Substitutions in a nanobody directed at a DUF4844 domain-containing protein

The target was a DUF4844 domain-containing protein from a Bacteroidota bacterium.

Target sequence: MKKLLFFFISLFALHSVAVNKENKLQNNSPENIITGKLESFIKEKKFQPDEVLMYPGINSKPLKTKLTELVNESAKDFMQVAASNPSDESYQIKIKAGLERFNTYYSELSSEDLDRIYHYFEQLIEIVGLKNPGNYLKKWRYG

Starting nanobody, numbered sequentially: DVQLVESGGGLVQPGGSLRLSCAASESFLRILYMAWYRQGPGEQRELVAVINRYRNTYYADSVKGRFTISRDNAKNMVYLLMSNLRPEDTAVYYCNRVYLDPWGQGTQVTVSS

Folding the sequences together gives this model.
Amino acid sequence: MKKLLFFFISLFALHSVAVNKENKLQNNSPENIITGKLESFIKEKKFQPDEVLMYPGINSKPLKTKLTELVNESAKDFMQVAASNPSDESYQIKIKAGLERFNTYYSELSSEDLDRIYHYFEQLIEIVGLKNPGNYLKKWRYG
Amino acid sequence: DVQLVESGGGLVQPGGSLRLSCAASESFLRILYMAWYRQGPGEQRELVAVINRYRNTYYADSVKGRFTISRDNAKNMVYLLMSNLRPEDTAVYYCNRVYLDPWGQGTQVTVSS
């Protein structure tokens, strides 16, 4: 919802009055809004029980920590694309690379875990407003 | 990009029923979580019901036993059957994929005598 975007823009404007003279366009750019959302995504705890999604969570702390790092690495990849050369193809390359990071953990992941990873990537796609994410995410989960 | 369109709202009397519809532009078999939310006057948007692609459901306590979420994968539709409606069910109702930002315009439900 645009309420969240408006709220973040307002907070930056209030905190940066002295700096706003120099950085006014940068603070309000679409890139800065995307980076703020990705930073918020990275800060959220991952793979927790979630009653709304009917997701049981991951009980093993080492596994939960590692998988969280992998999801957050993809969010950082998206930040790099947003800051440098955003295109559908640039994001699609990062989606593929990010999903491939889970391959060595496949035997430790339940169907619910795979669905949760899929949904984290849908959240990333939505955050950056990617019009054409390609087919790799769907192929990764559903063949 | 997935586009979601809500419909079926209206004015009903207490104790009445309505069925809300949500049409999706993408194949529903690849949409893991669909939900209905509502926002009453001066209130925060709240979750009403969720259905996953296996048709498992979750309901907010305030609507349990009165509302039923369902999905028709062939038509790419999600429904909310609302029964025994009360004035406190008055709200704009939205469908969305869970935890995703873009919201449609919603459909108004008004329960009033």

All structures and binding outcomes described here were computed, and none was measured.

The first design, carrying N52V and R97H, was predicted to bind far worse than the starting nanobody. In CDR3, R97 had formed a salt bridge with target E126, whereas the shorter, largely uncharged histidine held no steady contact. In CDR2, valine only grazed target M54, against which N52 had packed. Both substitutions were dropped.

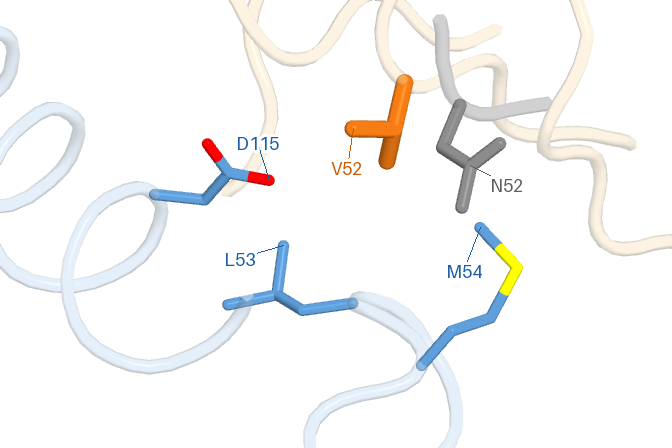
N52V beside target L53, M54 and D115, with the old side chain in gray, the new in orange and target residues in blue. These views use one predicted model apiece and draw its polar contacts as dashes; only those that persist from model to model count as bonds in the text.

Modelling indicated that Y54D with V98S greatly weakened the interface, and no reliable pose emerged. Binder Y54 had hydrogen-bonded to target D115, which an aspartate might repel. Binder V98 had packed against target L53, a role poorly suited to a small, polar serine.

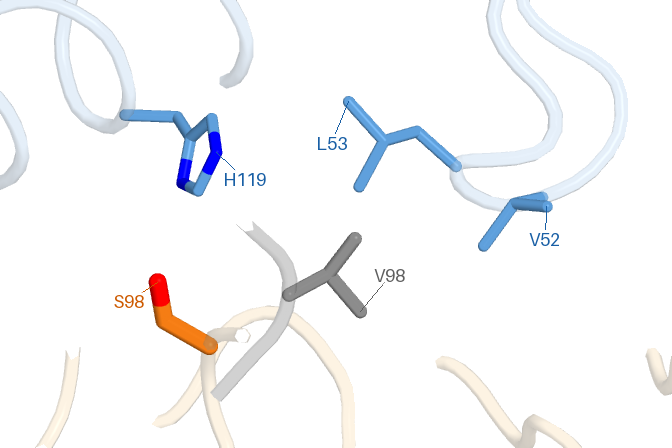
V98S with target V52, L53 and H119.

With Y54K alone, the target was expected to be bound better than by the starting nanobody. The lysine exchanged the hydrogen bond to target D115 for a salt bridge with target E112, and binder R53 gained a hydrogen bond to target S111. Positive charge apparently suited this acidic stretch of helix, and the design became the running best.

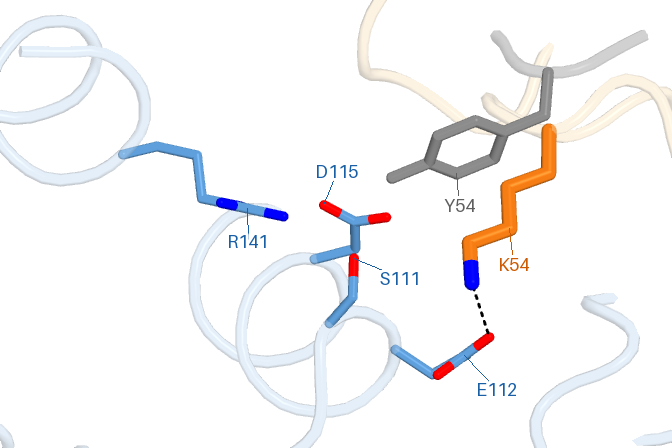
Y54K with target S111, E112, D115 and R141.

The computed outcome of S27E and I31K, both in CDR1, was a loss of binding. K31 formed a salt bridge with target E122 where isoleucine had made no lasting contact, while E27 lost the serine's slight touch on target K138. However, binder V50 left target M54, and binder R53 lost its bonds to target S111 and D115. The new charge pair seemingly did not compensate, and the design was set aside.

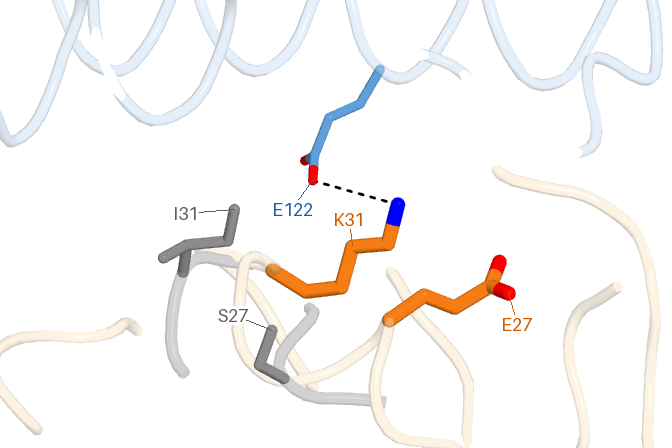
I31K and S27E with target E122, the old binder laid onto the new pose.

The interface of the I31F and D101G design was predicted to be stronger than that of the running best. Binder D101 had lain against target E126, so glycine may have relieved repulsion between two carboxylates. F31, like the isoleucine, had no steady partner, although neighbouring L32 gained packing on target Y142. Their contributions could not be separated, and both were carried forward.

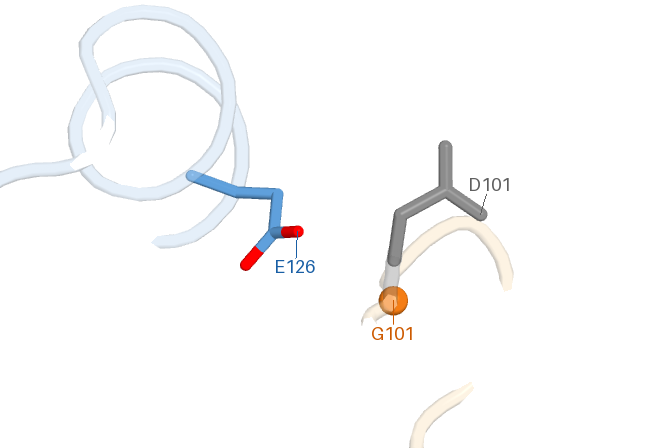
D101G with target E126.

Introduced into the running best, L32I and Y33Q impaired modelled binding. Binder L32 had packed against target D115, Y118 and Y142, but the β-branched isoleucine only brushed target Y118 and E122. Q33 kept the tyrosine's contact with target L53 but lost target H119, and the pose shifted. Poorer packing of CDR1 against the helix was a plausible cause, and neither substitution was kept.

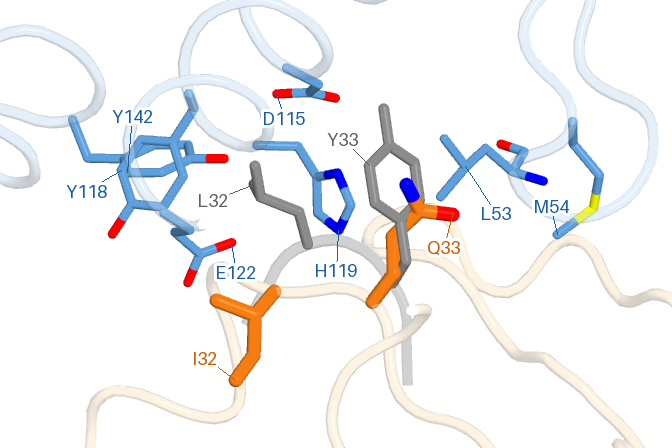
Y33Q and L32I with target L53, M54, D115, Y118, H119, E122 and Y142.

The Y33F and Y99L design was predicted to bind far worse than the running best. F33 still packed against target L53 and H119. In CDR3, Y99 had packed against target D50 and L53 and hydrogen-bonded to D50, whereas leucine, lacking both ring and hydroxyl, lay against target Q123. The pose moved, and binder R97 lost a salt bridge with target E122. These changes pointed towards position 99, without clearing Y33F.

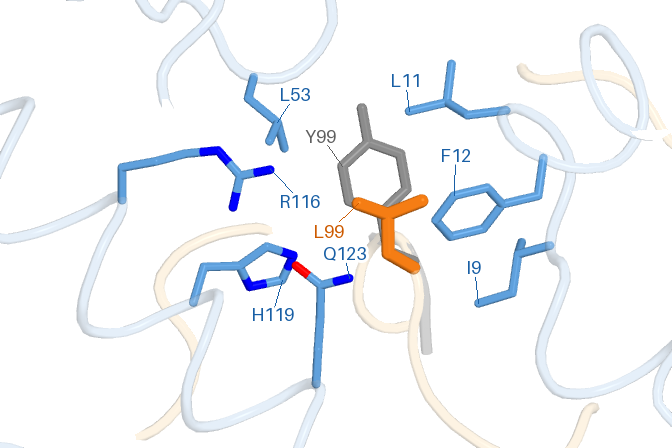
Y99L with target I9, L11, F12, L53, R116, H119 and Q123, the old binder laid onto the new pose.

According to the model, T57M with Y99G weakened the interface. Binder residue 57 barely reached target M54 in either form. Glycine retained none of the contacts of Y99, and adjacent V98 lost its backbone hydrogen bond to target H119. This again suggested that the tyrosine anchored CDR3, and the running best stood.

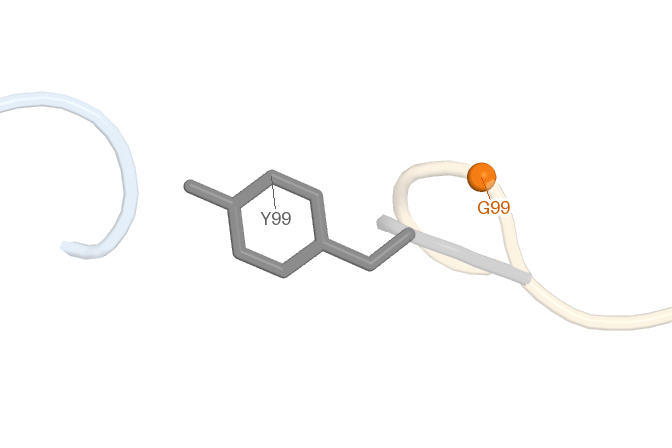
Y99G, with the old binder laid onto the new pose and no target residue near enough to be drawn.

Following L29F and L32P, the target was expected to be bound better than by the running best. The contacts did not explain this: binder residue 29 had no steady partner before or after, and P32 kept target D115 and Y118 while losing Y142. Proline restricts the backbone and may have steadied CDR1, but it was not tested alone. Both substitutions were retained.

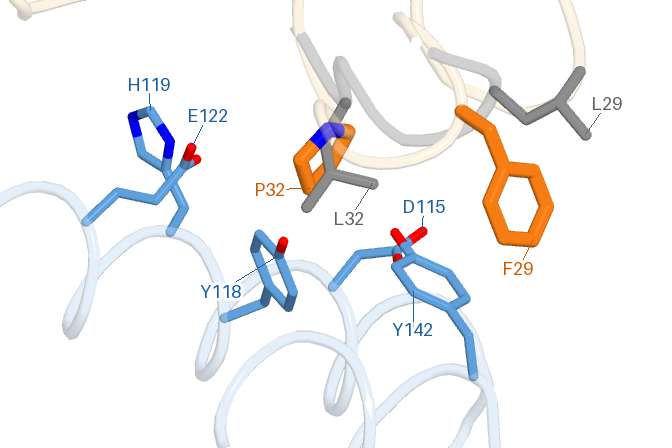
L32P and L29F with target D115, Y118, H119, E122 and Y142.

The predicted result of F29H and V98K was a large loss of binding. H29 merely grazed target Y142. K98 still packed against target L53 but lacked the valine's backbone hydrogen bond to target H119, and binder Y99 lost its hydrogen bond to target D50. A long, charged side chain may have fitted badly where a compact hydrophobic one had sat. The pair was discarded.

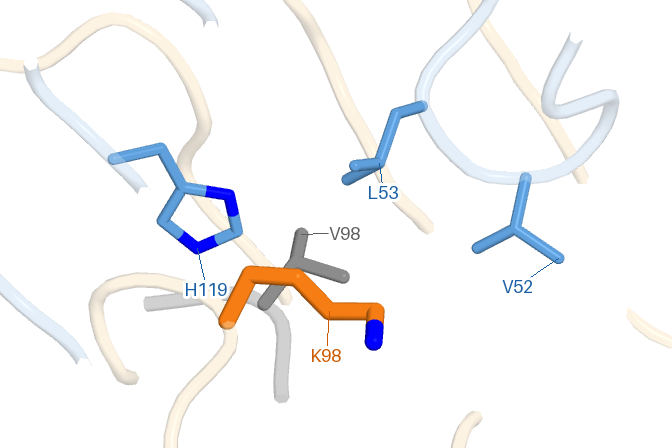
V98K with target V52, L53 and H119.

For R53G and Y58R, both in CDR2, the computed interface was stronger than that of the running best. Glycine gave up the arginine's salt bridge with target D115 and hydrogen bond to target Y142, but also removed a positive charge close to target R141. R58 kept the tyrosine's packing on target E51 and M54 and added a salt bridge with E51, while binder N52 gained a hydrogen bond to the backbone of target L53. Either electrostatic change could have helped, and this design became the running best.

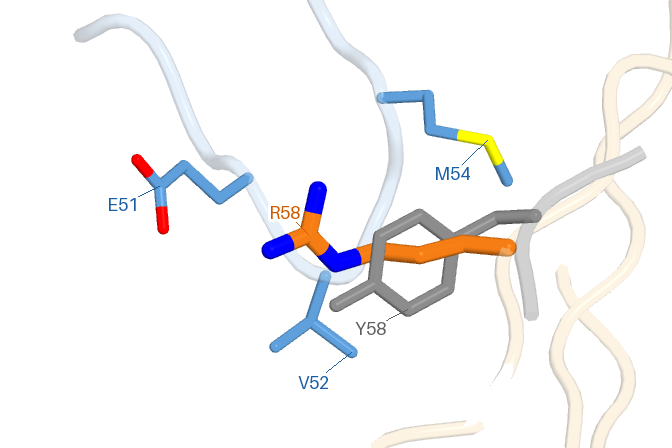
Y58R with target E51, V52 and M54.

Placed alone in the running best, R97H reduced predicted binding. The arginine had formed salt bridges with both target E122 and E126, and histidine made no steady contact, presumably lacking the reach and charge. R97H had therefore probably contributed to the first design's decline, and arginine was kept.

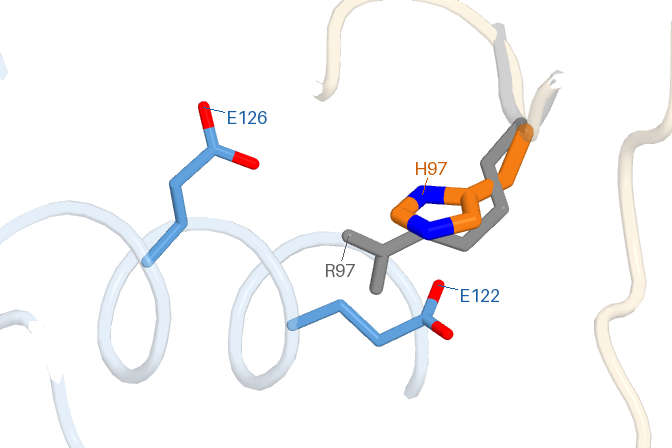
R97H with target E122 and E126.

The R97F design was modelled as binding far worse than the running best. Phenylalanine lost both salt bridges and only skimmed target H119, and binder N52 lost its hydrogen bond to the backbone of target L53. A nonpolar ring offered the two glutamates no counter-charge, which likely explained the decline.

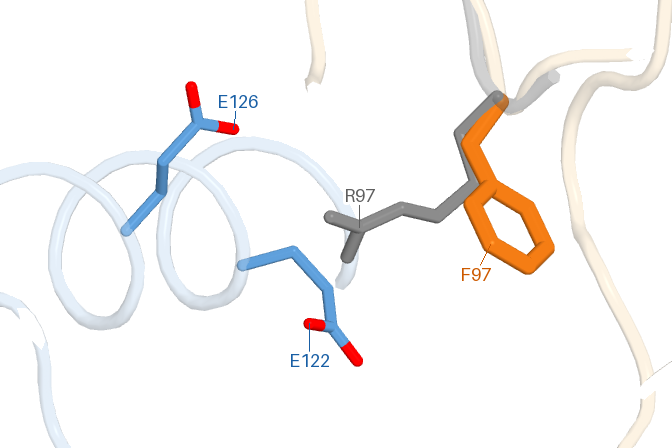
R97F with target E122 and E126.

The model indicated that R30E with V50F weakened the interface. Despite the charge reversal, binder E30 kept the backbone hydrogen bond to target Y118 and the packing on target Y142. Binder F50 packed against target L53 and M54 instead of V52 and M54, and nearby binder N52 lost its contacts with target L53 and M54. The larger ring may have crowded this loop, although it was not tested separately. Neither substitution was adopted.

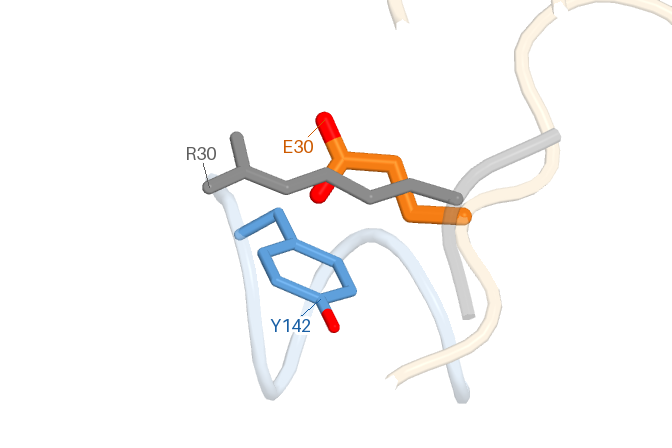
R30E with target Y142.

With F28L, the target was expected to be bound about as well as by the running best. In CDR1, leucine packed against target K138, which phenylalanine had scarcely reached. The extra contact apparently mattered little, and F28 remained.

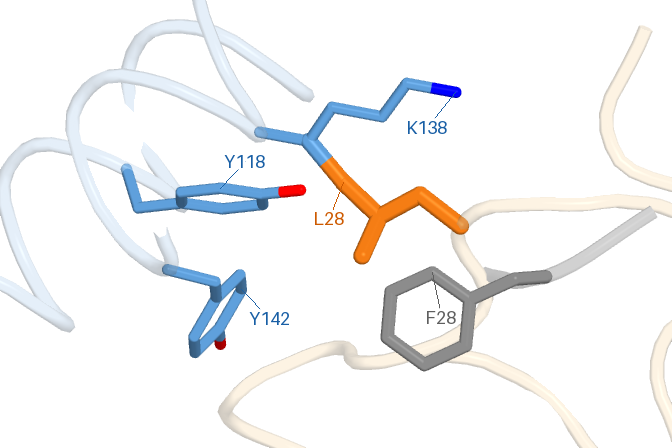
F28L with target Y118, K138 and Y142.

The best design overall thus carried L29F, I31F, L32P, R53G, Y54K, Y58R and D101G. It was predicted to bind far better than the starting nanobody, with a confidently modelled interface.

Final sequence: DVQLVESGGGLVQPGGSLRLSCAASESFFRFPYMAWYRQGPGEQRELVAVINGKRNTRYADSVKGRFTISRDNAKNMVYLLMSNLRPEDTAVYYCNRVYLGPWGQGTQVTVSS

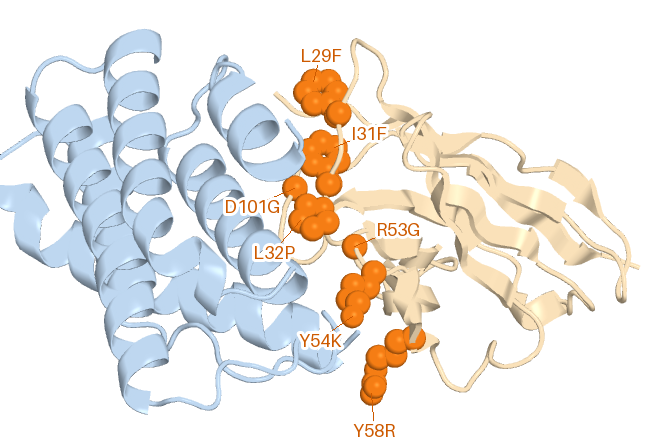
The whole final complex, with the target in pale blue, the binder in pale orange and side chains differing from the start as orange spheres.

The predictions favored a binder that met the target's glutamates with long, positive side chains: K54 for target E112, R58 for target E51, and R97 for target E122 and E126. Single substitutions supported K54 and R97 directly, whereas the remaining preferences rested on paired ones. Around the target's D50 to M54 loop and H119, the favored residues were tyrosines at binder positions 33 and 99, compact valines at 50 and 98, and a hydrogen-bonding asparagine at 52. Binder P32 packed against target D115 and Y118, while glycines at 53 and 101 avoided like charges near target R141 and E126. The predictions argued against uncharged rings at binder position 97, aspartate at 54, polar or charged residues at 98, loss of the tyrosine at 99, and new salt bridges gained at the expense of existing contacts.